Designing an antibody against a Yonginvirus flagellar and swarming motility protein

The target is the flagellar and swarming motility protein of an unclassified Yonginvirus: MSKQLFEVSEENGTKHSINAAHVVAVVDNGDKGSAIVFGFGGSLNVKESYRSVRGYVKKGLAVAGDTDAE

The starting antibody Fv, numbered sequentially along each chain, is: VH: QVQLVQSGAEVRKPGASVTVSCKTSGYTFTYGLVVWVRQAPGQGLEWMGVIDPYDGNPYFAQKFKGRVTLTRDTSTSTVFMELSSLRSDDTAIYYCARLSFEFRGGTLVQRLEFWGQGTLVTVSS VL: DIVMTQSPLSLPVTPGEAASISCRSSQSLLDSSGKYLIDWYLQKPGQSPQLLIYLVSNRATGVPHRFSGSGSGTEFTLKISRVEAEDVGVYYCMQNLNQSTFGQGTKVEIK

Predicted starting complex, target first:
């Protein structure tokens, strides 16, 4: 598995494996979770909180950052 | 009073680089993405890339990967687009635009409502 | 690559006449949230593009009600019920599903 991947779920339980490098923004949806905005376009509403998803993205980018830190 | 004010027109020779700045005001700089779009003379609009000013994370259209660099300076609320290895077909007006987000009825709405005035870049021998 | 094809490319109109611009995508613009990711822009002569309609049919702030959008799947339409002189310019559709791309533009002119 790529270390850049993290798992999130839609409210209906559908699971997604997300590449942190494809995330360009995370938008807070309060107690309904958050939305992930993709650099290639579109978005995904997820039940995970803004804080959790930001943490997942930061962790995934830290692995990519080791690669990009050349 | 959201405003995006771009730097002035540029003239370059083929093979050079150019940087266009986009100074923002009237909103919190780190809220909302900045998109870059260009328009060659007499032609349509072409999406180039996007940057999140919060962390400086960019995403590029495939056509421009390797030639476009997007950066920002939070102290001046300014985004920068650098295009390298210029060719004559890079002659265009370059626009910055703010992508804003809003939840409406549980749906994330994305809008490019605010545009800079455009910056003409001319690439000629 | 999602190709956006507009028709007509040139649309001369008489003031007060209705106008219709179509946009066809090379694949469905439906996202996972059940929305079609297509917007419409107007670029008036000498100006930057301005958002007109977002997500098929929603008017942007300050856009007159004579502008309306519709469509689904791969077929989308912008209508102007009564064209006014200020409506001249080039209209673009844009998809936002994958690597945002614009249609070629439709130039609306008063004849």

All structures and outcomes here are computed predictions, and none has been measured in an experiment.

1. Heavy-chain Phe103 rests against target Val27, Asn29 and Ala35. True or false: Phe103Trp would favor binding? True, as predicted, and this design becomes the current lead. Tryptophan keeps those contacts, reaches target Asp28 and Asn45, and hydrogen-bonds to the Asp28 backbone. Its larger ring probably helps by covering more surface and offering an NH donor that phenylalanine lacks.

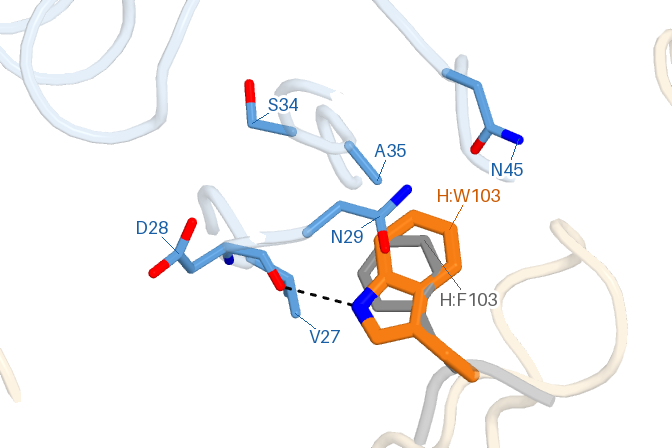
Heavy-chain Phe103Trp near target Val27, Asp28, Asn29, Ala35 and Asn45, with the old side chain gray, the new one orange and target residues blue. Only one of the repeated predictions is pictured each time, with dashes for its possible hydrogen bonds; the text counts only contacts that most of the models share.

2. Light-chain Leu37 only grazes target Gly42. How does Leu37Ile change binding? It leaves predicted binding as it is, and the current lead stays. Isoleucine makes no steady contact with the target, which suggests that the original touch is worth little.

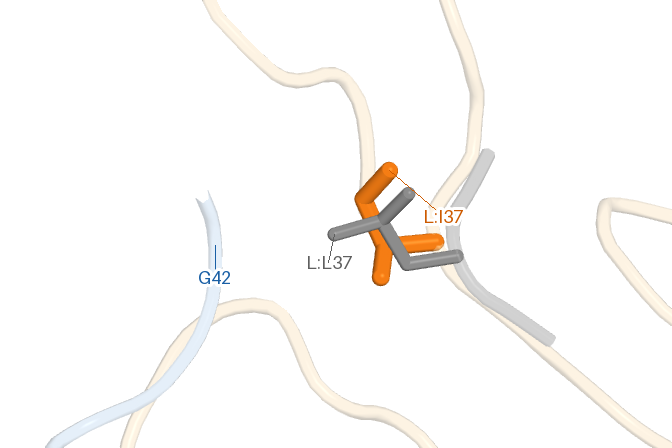
Light-chain Leu37Ile with target Gly42.

3. Heavy-chain Tyr59 lies against target Gly39 and Phe40. Is Tyr59Thr affinity-enhancing, affinity-reducing or neutral? Strongly affinity-reducing, by prediction, so tyrosine stays. The variant cannot be placed reliably on the target, leaving no new contacts to read. A short threonine plausibly cannot replace a broad ring lying against this target loop.

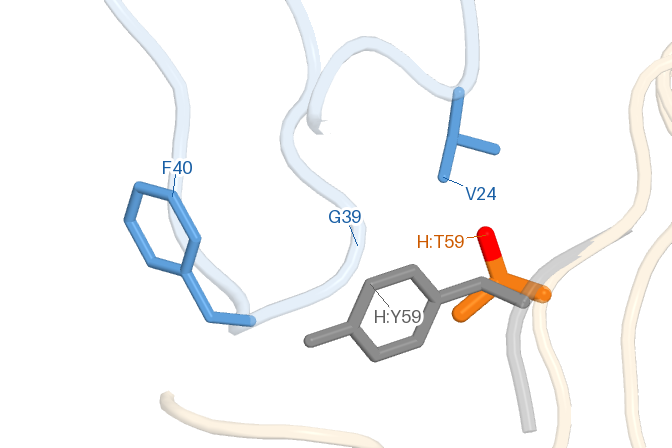
Heavy-chain Tyr59Thr with target Val24, Gly39 and Phe40.

4. Light-chain Asn98 brushes target Phe40, and light-chain Gln99 shares a backbone-to-backbone hydrogen bond with it. Is Asn98Val/Gln99Lys likely to hurt the interaction? Yes, it is predicted to hurt, and the pair is dropped. Valine still brushes Phe40, while lysine keeps the bond and adds packing, so the contacts do not explain the loss. Neither mutation can be blamed individually.

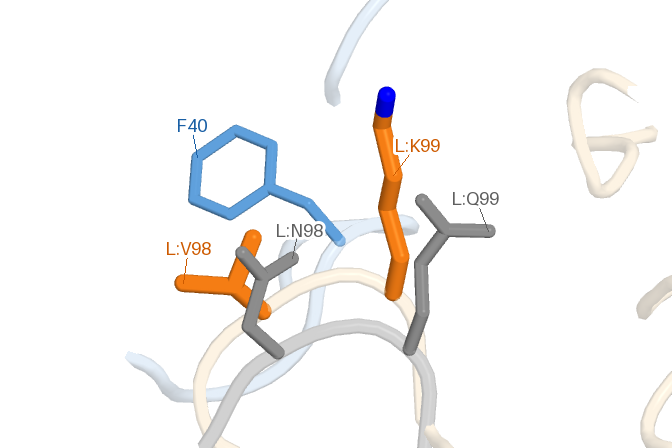
Light-chain Asn98Val/Gln99Lys with target Phe40.

5. Heavy-chain Trp103 covers the patch around target Asp28, while heavy-chain Gln110 skims target Val37, Gly42 and Ser43. Is Trp103Phe/Gln110Glu a help, a hindrance or neither? A large hindrance to predicted binding, and the current lead stands. No trustworthy bound arrangement emerges. Undoing the gain of design 1 probably contributes, and a negative charge beside uncharged target residues may add to the cost, though the glutamate is not tested separately.

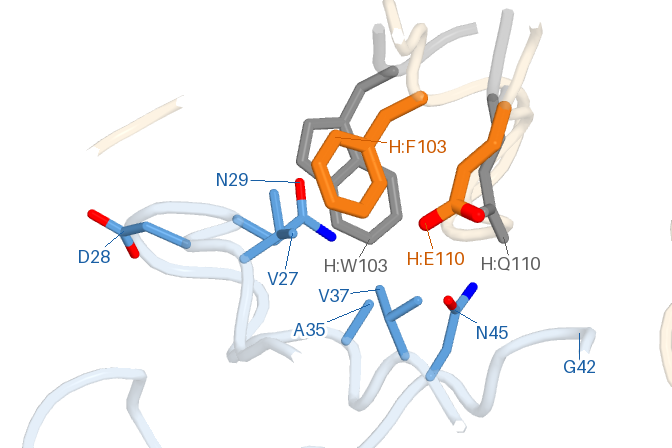
Heavy-chain Trp103Phe/Gln110Glu laid onto the earlier design's pose, with target Val27, Asp28, Asn29, Val37 and Gly42.

6. Heavy-chain Tyr59 meets target Gly39 and Phe40; light-chain Leu37 grazes target Gly42, and light-chain Asn96 bonds to that glycine, backbone to backbone. Where does heavy-chain Tyr59Ile with light-chain Leu37Asn/Asn96Tyr stand against the current lead? Behind it in modelled binding, so none is kept. Ile59 touches target His22 and Gly39 but loses Phe40, while both light-chain positions keep their contacts. The missing ring is the likeliest cause, in keeping with design 3, but the mutations are not separated.

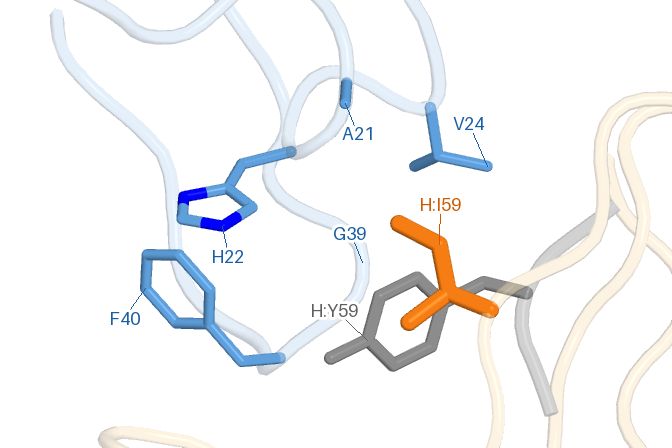
Heavy-chain Tyr59Ile with target His22, Gly39 and Phe40.

7. Light-chain Asn98 has only a glancing contact with target Phe40. True or false: Asn98Ser would favor binding? False; predicted binding is about the same, and asparagine stays. Serine forms a backbone-to-backbone hydrogen bond with Phe40, a reminder that an extra bond in a model need not bring a net gain.

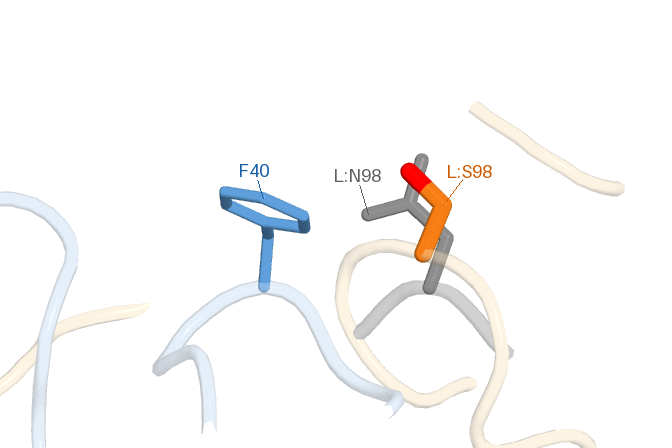
Light-chain Asn98Ser with target Phe40.

8. Heavy-chain Gly106 and light-chain Asn96 use their backbones to bond to target Asn45 and Gly42, respectively. What does heavy-chain Gly106Gln with light-chain Asn96Tyr do to binding? It boosts predicted binding, and both mutations enter the current lead. The backbone bonds survive, and glutamine adds a hydrogen bond to target Asn29. That polar reach is a possible explanation, but the tyrosine arrives with it, so neither can take the credit.

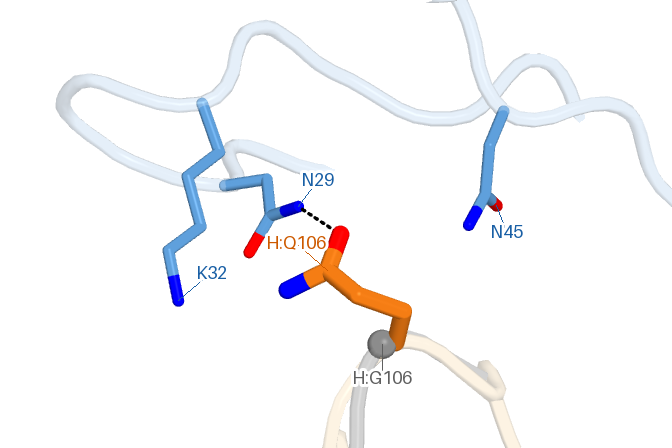
Heavy-chain Gly106Gln with target Asn29, Lys32 and Asn45.

9. Heavy-chain Tyr54 leans on target Arg54, and heavy-chain Trp103 bonds to the target Asp28 backbone while touching Asn29, Ala35 and Asn45. Would you class Tyr54Gly/Trp103Phe as enhancing, reducing or neutral for affinity? It sharply reduces computed affinity and is discarded. Glycine has no steady contact, and phenylalanine stays on its patch but loses the hydrogen bond and Asn45. The loss of tryptophan probably matters, and glycine may also loosen its own loop.

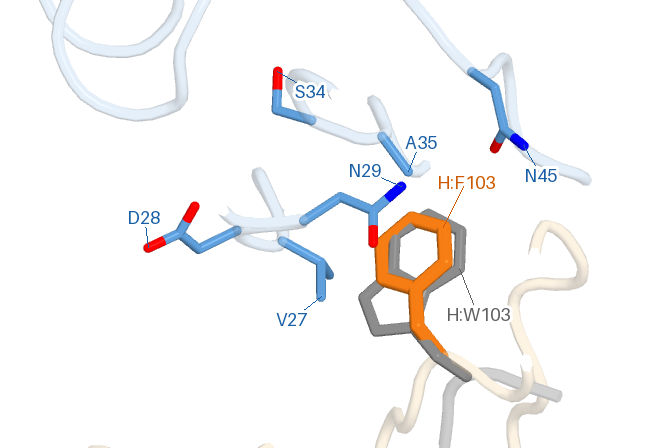
Heavy-chain Trp103Phe with target Val27, Asp28, Asn29, Ala35 and Asn45.

10. Heavy-chain Asp52 skims target Val24 and Ala25, heavy-chain Phe101 covers target Ala25, Val27 and Val37, and light-chain Ser33 has no steady target partner. What is your verdict on heavy-chain Asp52Asn/Phe101Leu with light-chain Ser33Gln? A help to predicted binding, and all three join the current lead. Asn52 packs against target Val24 and bonds to its backbone, Leu101 retains only Val37, and Gln33 reaches target Leu44 and Asn45. Elsewhere, heavy-chain Val50 meets target Gly39, heavy-chain Gln110 packs against and bonds to target Gly42, and heavy-chain Leu33 loses target Val24. A neutral amide may suit this nonpolar spot better than aspartate, and the smaller leucine may let the interface resettle, but their shares are unknown.

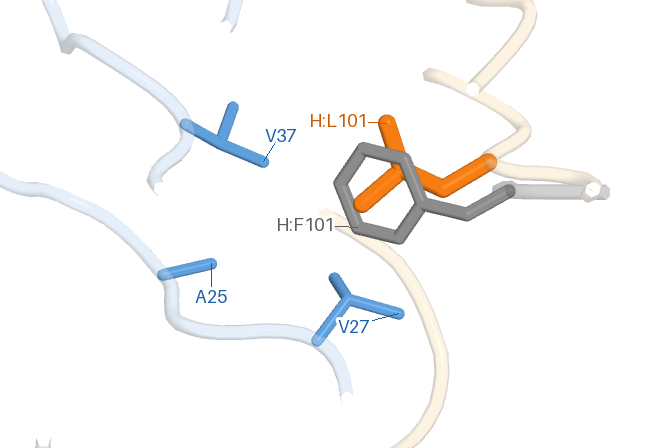
Heavy-chain Phe101Leu with target Ala25, Val27 and Val37.

11. Light-chain Val56 makes no lasting target contact, and light-chain Gln99 bonds through its backbone to target Phe40. Is Val56Ala/Gln99Met likely to hurt? No, the interaction is expected to stay about the same, and the current lead is retained. Methionine keeps the bond and packs against Phe40. Light-chain Gln33 gains target Glu10 and heavy-chain Leu108 gains target Ala35, while heavy-chain Val50 loses target Gly39 and light-chain Ser100 loses its bond to Phe40. These shifts may offset one another.

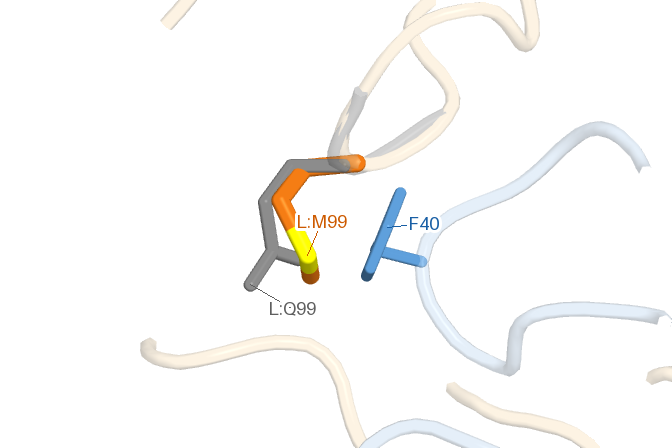
Light-chain Gln99Met with target Phe40.

12. Heavy-chain Gln106 bonds to target Asn29 and Asn45, and light-chain Ser100 pairs its backbone with that of target Phe40. Where does heavy-chain Gln106Gly with light-chain Ser100Thr stand? Level with the current lead in predicted binding, so neither is adopted. Glycine keeps only the Asn45 bond, threonine adds a side-chain bond to the Phe40 backbone, and heavy-chain Leu108 picks up target Ala35. Either the Asn29 bond matters little here, or the gains compensate for it.

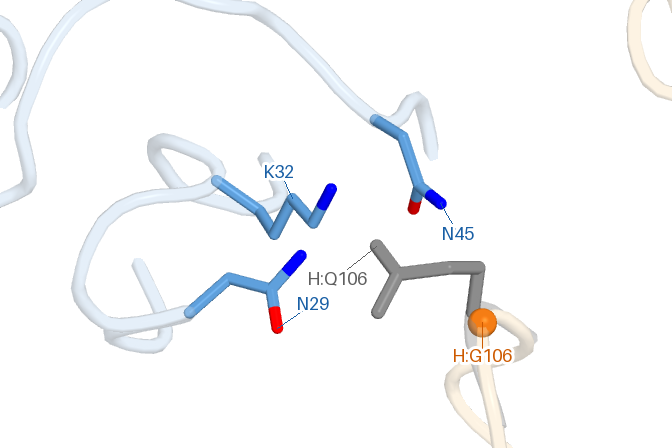
Heavy-chain Gln106Gly with target Asn29, Lys32 and Asn45.

13. Now take light-chain Ser100, with its backbone bond to target Phe40, on its own. True or false: Ser100Thr would favor binding? False; modelled binding is essentially unaffected, and serine stays. Threonine again adds its bond, while heavy-chain Leu108 meets target Ala35 and light-chain Gln33 meets target Glu10. Since threonine brings no clear gain, design 12 suggests that the heavy-chain Gln106 side chain is dispensable in this setting.

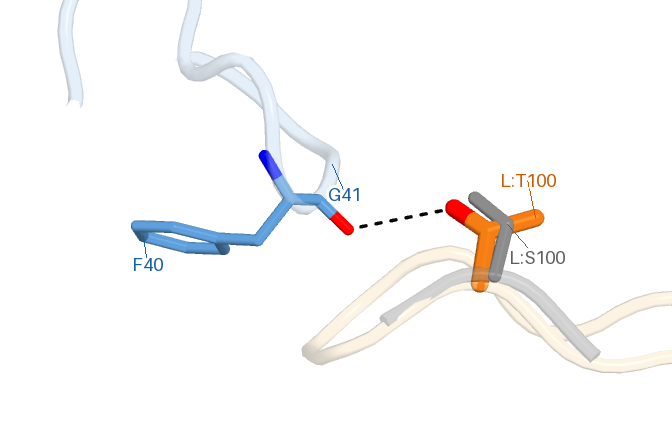
Light-chain Ser100Thr with target Phe40 and Gly41.

14. Heavy-chain Gln110 sits against target Gly42 and hydrogen-bonds to its backbone. How does Gln110Leu change binding? Predicted binding holds steady, and glutamine remains. Leucine keeps the packing without the bond, so filling the space with an uncharged side chain may be enough.

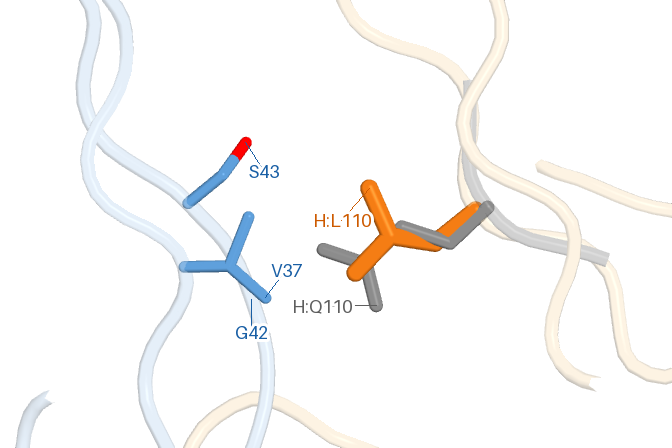
Heavy-chain Gln110Leu with target Val37, Gly42 and Ser43.

15. Heavy-chain Asn57 bonds to the target Val23 backbone, heavy-chain Pro58 has no steady contact, and light-chain Asn98 brushes target Phe40. Does heavy-chain Asn57Arg/Pro58Thr with light-chain Asn98Ser enhance affinity, reduce it or prove neutral? It is predicted to be neutral and is not carried forward. Arginine bonds to the backbones of target Ala20, Ala21 and Val23 and touches Leu61, while the other two positions gain nothing. The cost of immobilizing a long, charged side chain and stripping away its water may cancel the new bonds.

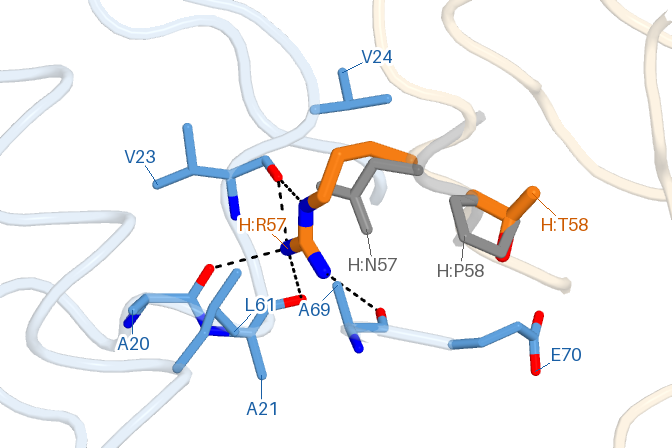
Heavy-chain Asn57Arg/Pro58Thr with target Ala20, Ala21, Val23 and Leu61.

16. Heavy-chain Leu99 has no consistent contact with the target. Is Leu99Lys likely to harm the interaction? No, predicted binding is much the same, and leucine stays. Lysine makes no steady contact either, which may be why its charge is tolerated. Heavy-chain Leu33 regains target Val24, while heavy-chain Gln110 loses its packing against target Gly42.

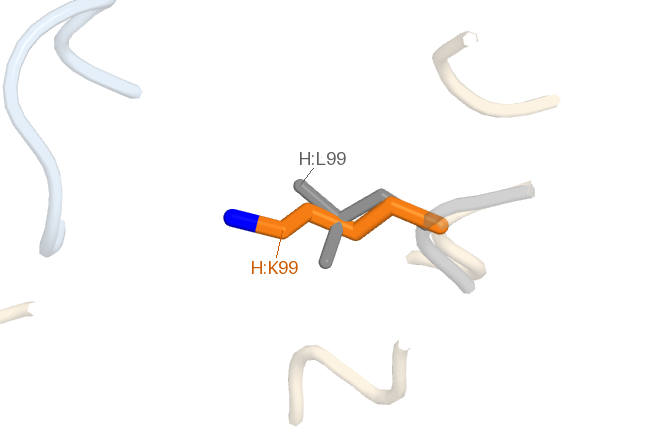
Heavy-chain Leu99Lys, with no target residue near enough to draw.

17. In the current lead, heavy-chain Tyr54 only just reaches target Arg54. Is Tyr54Ser a help, a hindrance or neither? Neither, by prediction, so tyrosine is kept. Serine has no steady contact, and the ring appears expendable here. This does not clear the glycine of design 9, which is more flexible and replaces a more closely packed tyrosine.

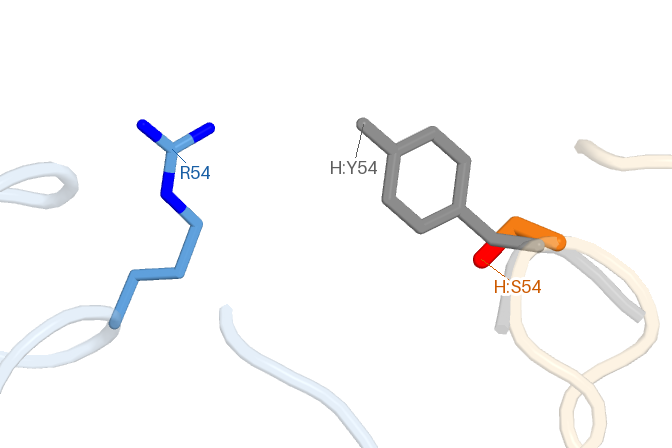
Heavy-chain Tyr54Ser with target Arg54.

18. Heavy-chain Asn57 bonds to target Val23, light-chain Tyr96 bonds to and lies against target Gly42, and light-chain Ser100 bonds to target Phe40. Where does heavy-chain Asn57Ser with light-chain Tyr96Val/Ser100Asn stand? Level in predicted binding, so the current lead is unchanged. Ser57 merely grazes target Val24, Val96 keeps the backbone bond, and Asn100 skims target Gly39 to Gly41. Heavy-chain Val50 and Gln110 also lose packing. The contacts do not explain why these losses cost so little.

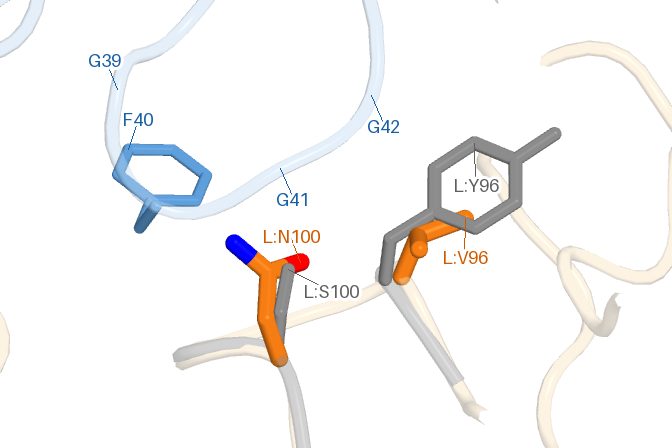
Light-chain Tyr96Val/Ser100Asn with target Gly39, Phe40, Gly41 and Gly42.

The best overall is design 10, predicted to bind far better than the start. It carries heavy-chain Asp52Asn/Phe101Leu/Phe103Trp/Gly106Gln and light-chain Ser33Gln/Asn96Tyr: VH: QVQLVQSGAEVRKPGASVTVSCKTSGYTFTYGLVVWVRQAPGQGLEWMGVINPYDGNPYFAQKFKGRVTLTRDTSTSTVFMELSSLRSDDTAIYYCARLSLEWRGQTLVQRLEFWGQGTLVTVSS VL: DIVMTQSPLSLPVTPGEAASISCRSSQSLLDSQGKYLIDWYLQKPGQSPQLLIYLVSNRATGVPHRFSGSGSGTEFTLKISRVEAEDVGVYYCMQYLNQSTFGQGTKVEIK

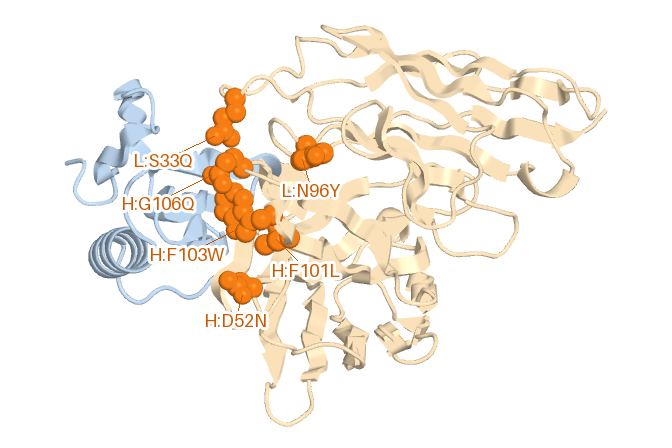
The whole final complex, with the target pale blue, the binder pale orange and side chains that differ from the start as orange spheres.

So what does this target want? The predictions favor two heavy-chain aromatics above all. Trp103 covers the target's strand surface around Val27 and Ala35 and donates a hydrogen bond to the Asp28 backbone, while Tyr59 lies against target His22, Gly39 and Phe40.

They also favor, as a group, a neutral amide at heavy-chain 52 beside target Val24, leucine at heavy-chain 101 on target Val37, and glutamine at light-chain 33 on target Leu44 and Asn45. Heavy-chain Gln106 and light-chain Tyr96 are favored as a pair, though each is later replaced without clear cost. Their backbone bonds to target Asn45 and Gly42 persist through those changes, as does the bond from light-chain 99 to target Phe40 when that position varies. Heavy-chain 110 accepts glutamine or leucine.

The predictions argue against shrinking either key aromatic. Less certainly, because each appears only in combination, they disfavor glycine at heavy-chain 54, glutamate at heavy-chain 110 and light-chain Asn98Val/Gln99Lys. Extra hydrogen bonds from heavy-chain 57 or light-chain 98 and 100 bring no predicted gain.